The target is an MHC class I-like antigen recognition-like domain-containing protein from Neognathae.

Target sequence: MHHPLFLLLVLLLPGTWADPEGSPIGSFTVRLLQISTFQNTSSVDTEGLGLLEDIELGALDKRTWNIHFYQPWVRPALPRSDWDTIENMIKIYLQKFSHLINDGASERDVPYPFVVQCVAGCELYPNRTSRAFAYVGYNGQDFLSYDVDLGKWILYEDTDLARYVQATLQNYTAFSELVQVLFNDTCVDDMELLLQYGKAALARREPPVATVFARAPGPAQLLLVCRVTGFYPRPISALPSSPFIPKPR

Starting nanobody, numbered sequentially along its chain: QVQLQESGGGLVQAGGSLRLSCAASGNSISNDRVGWYRQAPGKERELVAGISPSGRPRYADSVKGRFTISRDNAKNTVYLQMNSLKPEDTAVYYCAVVDLRNAKDLDDLFYWGQGTQVTVSS

Modelled complex:
């Protein structure tokens, strides 16, 4: 019995399927996951995925940065104008993101290649309050987060690079305001519509999974990818709140 | 380009009411998020209220229950109804449009009006 099967057996135990210490009961979370691989200053490969709970909503087309939808109910859930807005903001964000990272790497002599991971989204509670979040990883390690309430970028590690990036992001007011608009306003509005259209799919959902970018069979391989890349936020990880890894398909 | 004209500011007694208007010209703002911001002397600018294209409002905690944001897309105008005004509401109030649909650079996302002074005397 290998470690992957042991993790599966732990998750299949009675009572582990719906850990009450996780997200508040009746809350829902949208996550936007990004992996950007910087081979050199002119070669950046970005993968993007959107999740509502454990449901894969869509992925970013690598060539066009348009959204490829995975669920038939997702596209009709929002007006066409909202999808156009989301796609435009993704393109503006990714262009500026690449320039900011390359400029920072040049300034701090960061060796290529490297990987930047981002997880951002919002959580909607039953009382109609919400919380936004944004986390940044660097080469599989937690690097920064954005405290939406304080409007501040917070260090996970205290290195010269992390302090430089923190100061750069904190001084870029337009970027921080975009994060506020997207995740305090747009994400919450869009989630309410997604919840209406996805009602049936959500009733049949499995616990949240960290398989989103790996698409590999086997739960242990998925856990390794999340730990290396930093894609799975600690509060939402399978270990403390919902230790489930999806059952084998 | 969208151009924004704020109006409705002025001097008012504490407990009074004012209605601010943000009239847009040059482009429709019906599909844009619009926010009211304020900046008091010696303080940083803060969001007061915002309204989505679908009409969903969001308020700063300091104004919830007293201020109401609304939009009239036929008039290309956004309003801020301010009731139960307090001296701490004294500030320059700015309207801003977030052009999520048409901006081509991050630094071109926000269009600001010139501001209108609101003064609340005790």
């Amino acid at each position: 019995m290998h470690h992957p099967l042991f993790l599966l057996l732990v998750l299949l135990l009675p009572g582990t399927w719906a850990d009450p210490e996780g997200s508040p009961i009746g809350s829902f979370t949208v996550r936007l996951l990004q992996i950007s691989t910087f081979q050199n200053t002119s070669s950046v490969d970005t993968e993007g995925l959107g999740l509502l709970e454990d449901i894969e909503l869509g992925a970013l087309d690598k060539r066009t940065w348009n959204i490829h939808f995975y669920q038939p109910w997702v596209r009709p859930a929002l007006p066409r104008s909202d999808w156009d807005t989301i796609e435009n903001m993704i393109k503006i964000y990714l262009q500026k993101f690449s320039h900011l990272i390359n400029d920072g790497a040049s300034e701090r002599d960061v060796p290529y290649p490297f990987v930047v991971q981002c997880v951002a989204g919002c959580e909607l509670y039953p009382n109609r309050t919400s919380r936004a979040f944004a986390y940044v990883g660097y080469n599989g390690q937690d690097f920064l987060s954005y405290d939406v309430d304080l409007g501040k970028w917070i260090l996970y590690e205290d290195t010269d690079l992390a302090r430089y990036v923190q100061a750069t992001l904190q001084n870029y007011t337009a970027f921080s305001e975009l994060v506020q608009v997207l995740f305090n306003d747009t994400c919450v509005d869009d989630m309410e519509l997604l919840l209406q259209y996805g009602k049936a799919a959500l009733a049949r959902r499995e616990p949240p999974v960290a398989t989103v970018f790996a698409r590999a069979p086997g739960p242990a391989q998925l856990l390794l990818v999340c730990r290396v890349t930093g894609f799975y936020p600690r509060p939402i990880s399978a270990l403390p709140s919902s230790p489930f890894i999806p059952k084998p398909r | 380009q969208v151009q924004l004209q704020e109006s409705g500011g002025g001097l008012v007694q504490a407990g009074g009411s004012l209605r601010l208007s943000c009239a847009a010209s040059g482009n429709s703002i019906s599909n844009d998020r619009v926010g009211w911001y304020r900046q008091a002397p010696g303080k940083e600018r803060e969001l007061v209220a915002g309204i989505s294209p679908s009409g969903r409002p969001r308020y700063a905690d300091s104004v919830k229950g007293r201020f109401t944001i609304s939009r009239d897309n036929a008039k290309n105008t956004v309003y801020l109804q301010m009731n139960s005004l307090k001296p701490e509401d004294t500030a320059v109030y700015y309207c801003a449009v977030v052009d999520l649909r048409n901006a081509k650079d991050l630094d071109d996302l926000f269009y600001w009006g010139q501001g209108t002074q609101v003064t609340v005397s005790s």

Every structure and every change in binding we discuss is a computer prediction, not a measurement.

## Trial 1: V34A

With V34A, the binder likely ranks alongside the starting design, our first baseline. Neither valine nor alanine at this CDR1 position makes lasting contact with the target, which probably explains why trimming the side chain matters so little. We keep Val34.

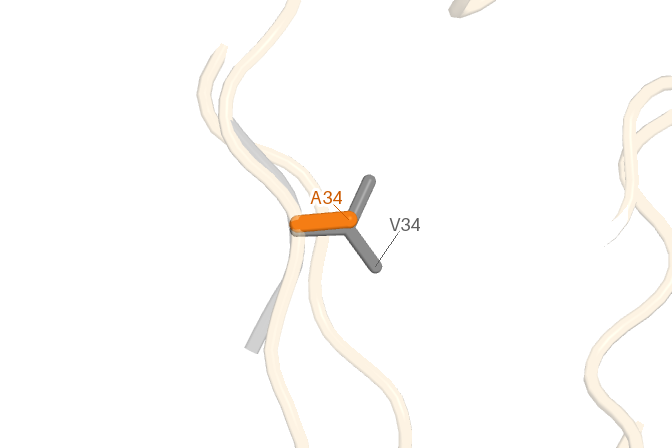
V34A, with the old binder laid onto the new pose, the old side chain gray and the new one orange; target residues, blue in other close-ups, are too distant to be drawn. These views use one predicted model apiece and draw its polar contacts as dashes; only those that persist from model to model count as bonds in the text.

## Trial 2: D99F+A103M

After D99F+A103M, both in CDR3, the binder is predicted to hold the target more loosely than the baseline does. Beforehand, its Asp99 has no regular partner on the target, while the backbone of its Ala103 hydrogen-bonds to target Asn88. The variant cannot be placed reliably, so we have no new contacts to inspect. Added bulk may disturb the loop, but we cannot blame either swap alone, and we keep neither.

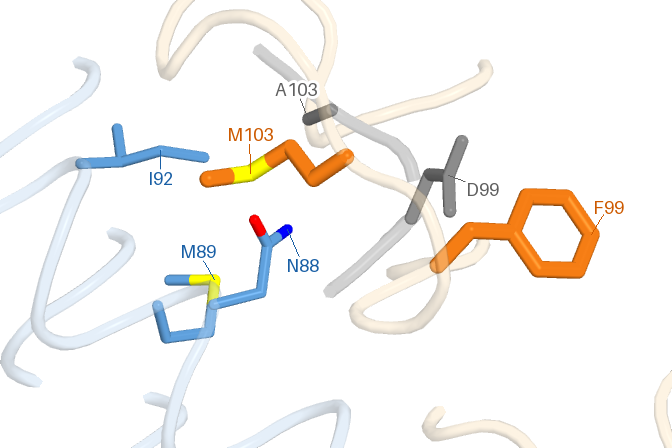
D99F+A103M, with target Asn88, Met89 and Ile92.

## Trial 3: R33D+L109M

For R33D+L109M against this target, the prediction is strongly unfavorable. In the baseline, CDR1's Arg33 rests against target Val181 and Asp185, and CDR3's Leu109 against target Met89 and Leu178. The variant's position on the target is uncertain. A carboxylate beside target Asp185 could well be repelled, although the more flexible methionine may share the blame. The baseline stands.

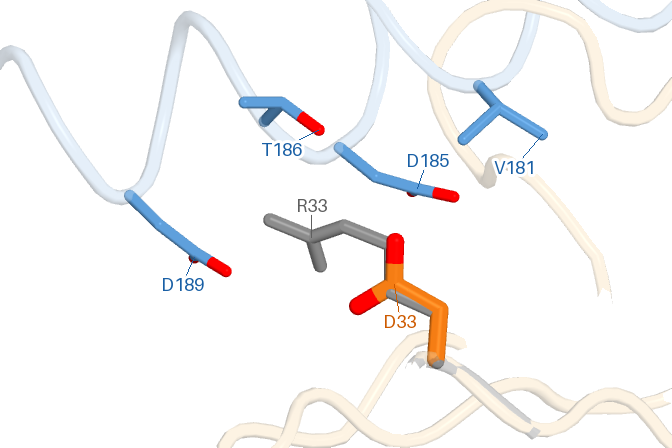
R33D, with the variant laid onto the earlier design's pose, and target Val181, Asp185, Thr186 and Asp189.

## Trial 4: D107E+F110Y

Next we evaluate D107E+F110Y, which neither helps nor hurts predicted binding. In CDR3, Asp107 only grazes target Tyr172 and Ala174, and the longer glutamate only grazes target Lys96. The binder's Phe110 lies against target Glu177; tyrosine keeps that contact and adds a hydrogen bond. Such a bond may simply replace one to water, for little net gain. Neither swap goes forward.

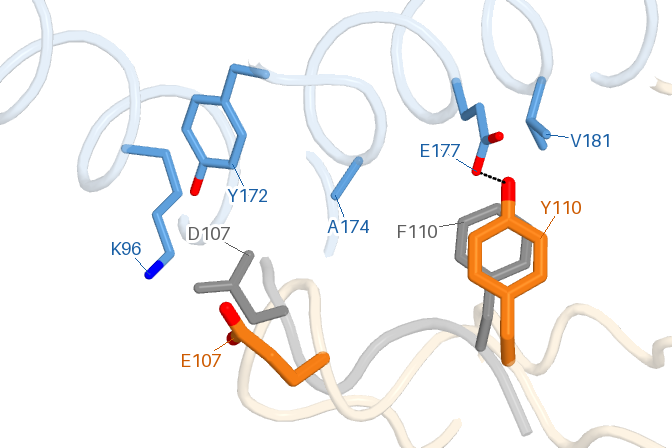
D107E+F110Y, with target Lys96, Tyr172, Ala174, Glu177 and Val181.

## Trial 5: R33V+F110N

The R33V+F110N variant, set against the baseline, is predicted to be a stronger binder. Its Val33 meets target Val181 and Asp185, just as the arginine does, while its Asn110 gives up most of the phenylalanine's contact with target Glu177.

Notice what happens elsewhere. The backbone of binder Ser54 gains a hydrogen bond to target Asp189, binder Arg58 settles against target Asp185, and binder Leu106 reaches target Tyr93. Perhaps smaller side chains let the loops seat better, though we cannot divide the credit between the swaps. Both enter the new baseline.

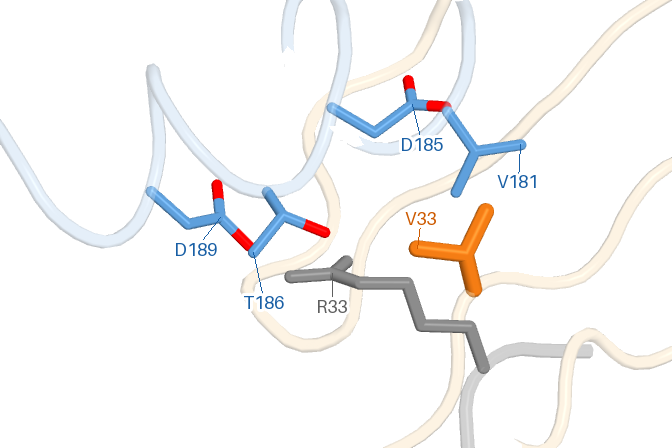
R33V, with target Val181, Asp185, Thr186 and Asp189.

## Trial 6: R56Y+D107V

With R56Y+D107V, the binder likely ranks far below the baseline. Consider what we give up. CDR2's Arg56 forms salt bridges with target Asp189 and Glu192, leans on target Val188, and hydrogen-bonds to the backbone of target Arg128 despite their like charges. In this baseline, binder Asp107 also has a salt bridge to target Lys96 and a hydrogen bond to target Tyr172.

No dependable arrangement emerges for the variant. Neither replacement can form a salt bridge, so lost charge pairing at either site is a plausible cause. We discard both.

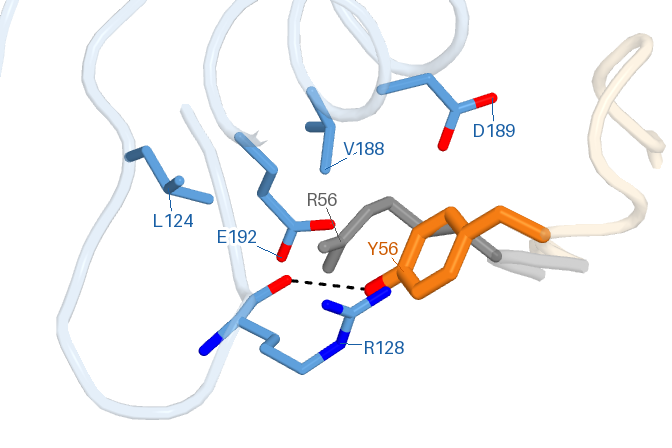
R56Y, with target Leu124, Arg128, Val188, Asp189 and Glu192.

## Trial 7: L106F

After L106F, the binder is expected to grip the target more tightly than the baseline does. CDR3's Leu106 sits among target Ile92, Tyr93, Lys96 and Phe175. Phenylalanine keeps these neighbors and extends to target Met89 and Leu178, so its broad ring seems to fill this largely hydrophobic patch between helices more completely.

The improvement comes even though binder Asp107 loses its bonds to target Lys96 and Tyr172, and binder Leu109 loses touch with target Met89. That hints that Arg56 is the binder's greater loss in the previous trial. Phe106 joins the baseline.

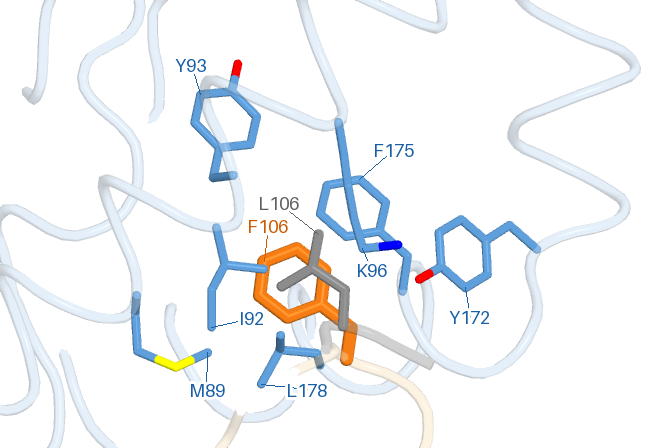
L106F, with target Met89, Ile92, Tyr93, Lys96, Tyr172, Phe175 and Leu178.

## Trial 8: F106Y

For F106Y, the computed effect on binding is unfavorable. Tyrosine retains all the phenylalanine's partners and even adds target Tyr172, so the contacts alone do not explain the result. One possibility is that its hydroxyl must shed water in a greasy site without a good hydrogen bond in return. We stay with Phe106.

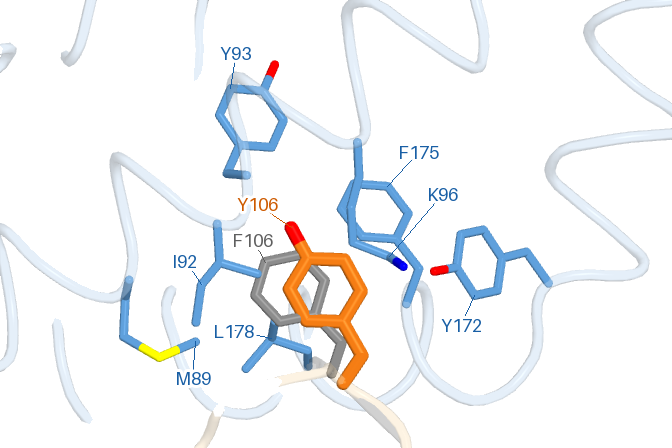
F106Y, with target Met89, Ile92, Tyr93, Lys96, Tyr172, Phe175 and Leu178.

## Trial 9: L109F

Now we evaluate L109F, which neither improves nor harms modelled binding. CDR3's Leu109 touches target Leu178. The ring adds target Glu177, and binder Leu100 also comes against target Leu178. Apparently leucine already supplies the useful hydrophobic contact here, and it stays.

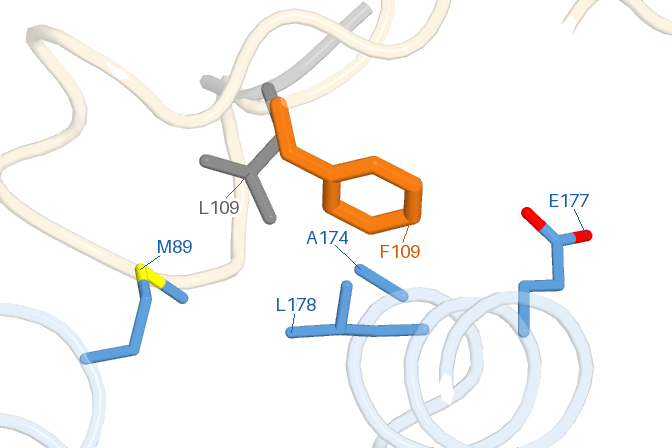
L109F, with target Met89, Ala174, Glu177 and Leu178.

## Trial 10: P53G+S54R

Set against the baseline, the P53G+S54R variant is a stronger binder in the prediction. CDR2's Pro53 scarcely reaches target Asp189, whereas glycine hydrogen-bonds to it through the backbone. Remember that proline lacks a backbone NH; glycine supplies one, along with flexibility.

Next door, arginine loses the serine's side-chain hydrogen bond to target Asp189, but keeps the backbone bond and lies along target Asp189 and Leu193. Binder Ser52 also gains contact with target Asp185. The loop seems to fit this acidic helix better, and we carry the pair forward without crediting either alone.

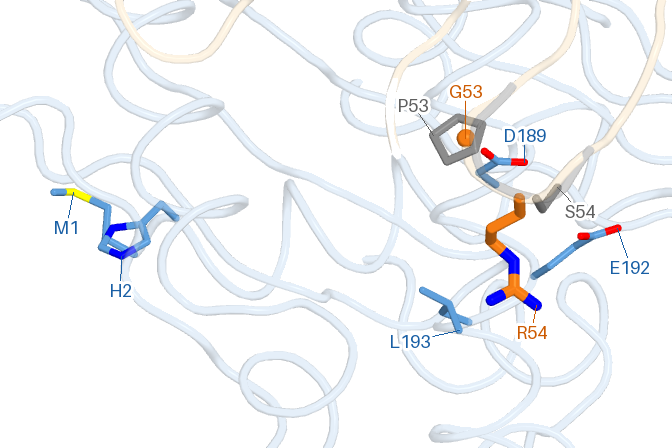
P53G+S54R, with target Met1, His2, Asp189, Glu192 and Leu193.

## Trial 11: R58Y

With R58Y, the binder is expected to rank far below the baseline. CDR2's Arg58 lies against target Asn184 and Asp185, forming a salt bridge with the latter. Tyrosine keeps only the asparagine contact and hydrogen-bonds to target Asp149 instead.

The change spreads. Binder Gly53 and Arg54 lose their backbone bonds to target Asp189, and binder Val33 leaves target Asp185. New contacts, including those from framework Tyr37 and Arg45 to target Glu177, do not compensate. We can infer that Arg58 helps hold CDR2 in register, and we keep it.

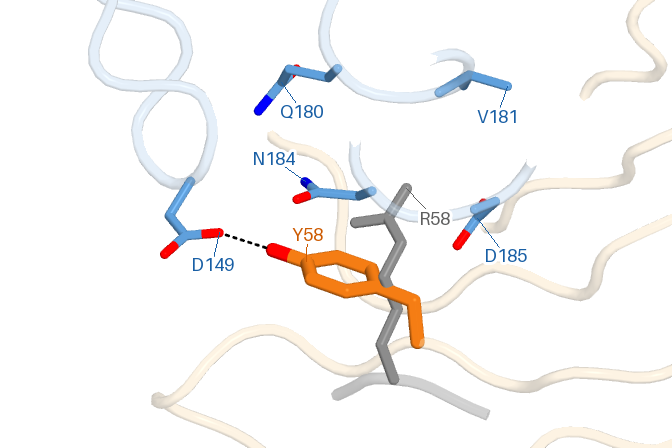
R58Y, with target Asp149, Gln180, Val181, Asn184 and Asp185.

## Trial 12: G53Q

After G53Q, the binder is predicted to hold on about as tightly as the baseline does. Glutamine preserves the backbone bond to target Asp189 and adds a hydrogen bond to target Thr186. Meanwhile, binder Arg54 gains a salt bridge to target Asp190, and binder Leu100 loses contact with target Met89. This suggests that the backbone matters more than the side chain here. The baseline keeps its glycine.

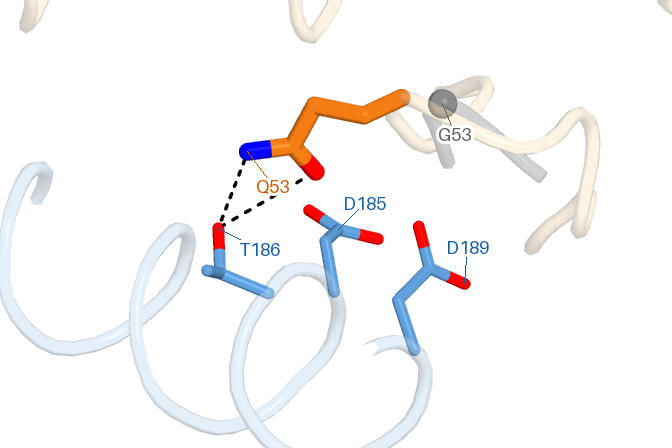
G53Q, with target Asp185, Thr186 and Asp189.

## Trial 13: A103P

For A103P, the forecast is no appreciable effect on binding. Like alanine, proline at this CDR3 position makes a backbone hydrogen bond to target Asn88, and it also meets target Met89 and Ile92. The loop seems to tolerate the rigid ring, but the contacts do not tell us why the extra packing earns nothing. We retain alanine.

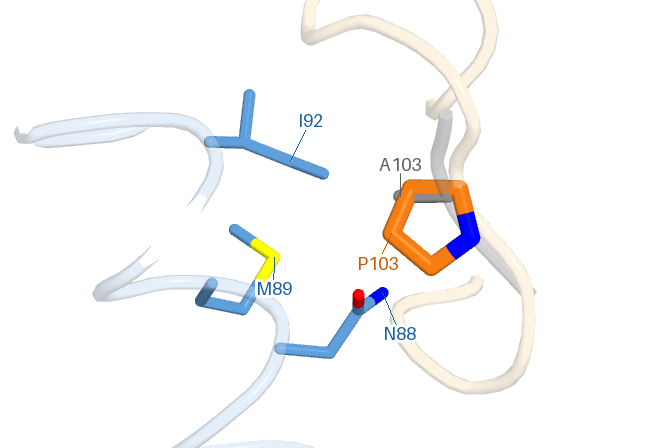
A103P, with target Asn88, Met89 and Ile92.

## Trial 14: D108T

We evaluate D108T, which neither helps nor hurts computed binding. Neither aspartate nor threonine at this CDR3 position consistently engages the target, so the charge is probably dispensable. Binder Phe106 picks up target Tyr172 without evident benefit, and the baseline is unchanged.

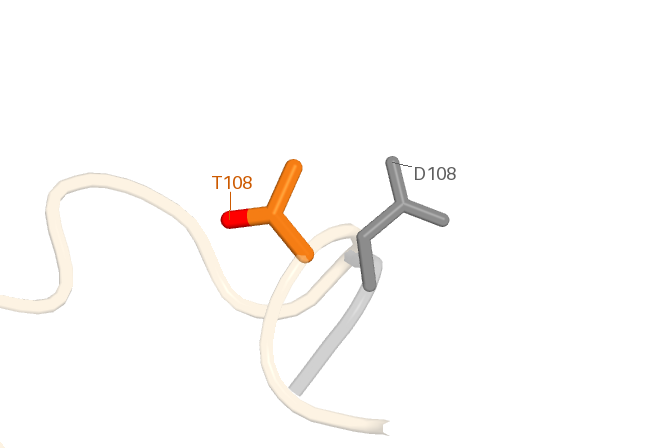
D108T, with no target residue near enough to be drawn.

## What this target wants

Our best design overall comes from trial 10. It carries R33V+P53G+S54R+L106F+F110N and is predicted to bind far better than the starting nanobody, with a confidently modelled interface.

Final sequence: QVQLQESGGGLVQAGGSLRLSCAASGNSISNDVVGWYRQAPGKERELVAGISGRGRPRYADSVKGRFTISRDNAKNTVYLQMNSLKPEDTAVYYCAVVDLRNAKDFDDLNYWGQGTQVTVSS

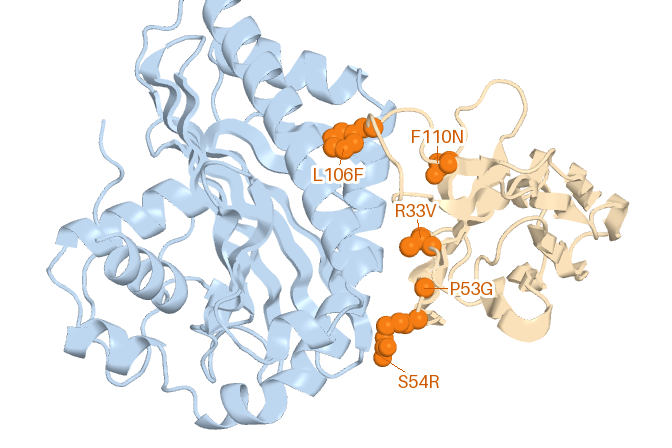
The whole final complex, with the target pale blue, the binder pale orange and the side chains that differ from the start as orange spheres.

So what should we take away? On the hydrophobic patch around target Met89, Ile92, Tyr93, Phe175 and Leu178, the predictions favor phenylalanine at binder position 106. The binder's Val98, Leu100 and Leu109 add nonpolar contacts nearby, its Ala103 backbone bonds to target Asn88, and its Asp105 pairs with target Lys96.

Along the acidic helix bearing target Asp185, Asp189 and Glu192, they favor a positively charged CDR2. The clearest case is binder Arg58, while the evidence for its Arg54 and Arg56 comes from paired swaps. They also favor backbone groups at binder positions 53 and 54 that can bond to target Asp189, and a compact Val33 together with Asn110 in the binder.

The predictions argue against tyrosine at binder positions 58 and 106. Less certainly, because the swaps come in pairs, they discourage an acid at its position 33, losing its Arg56, and adding bulk at its positions 99 and 103 together. Extra contacts alone often bring no predicted gain: what this target seems to reward is a nonpolar ring in its greasy patch and well-placed positive charge along its acidic helix.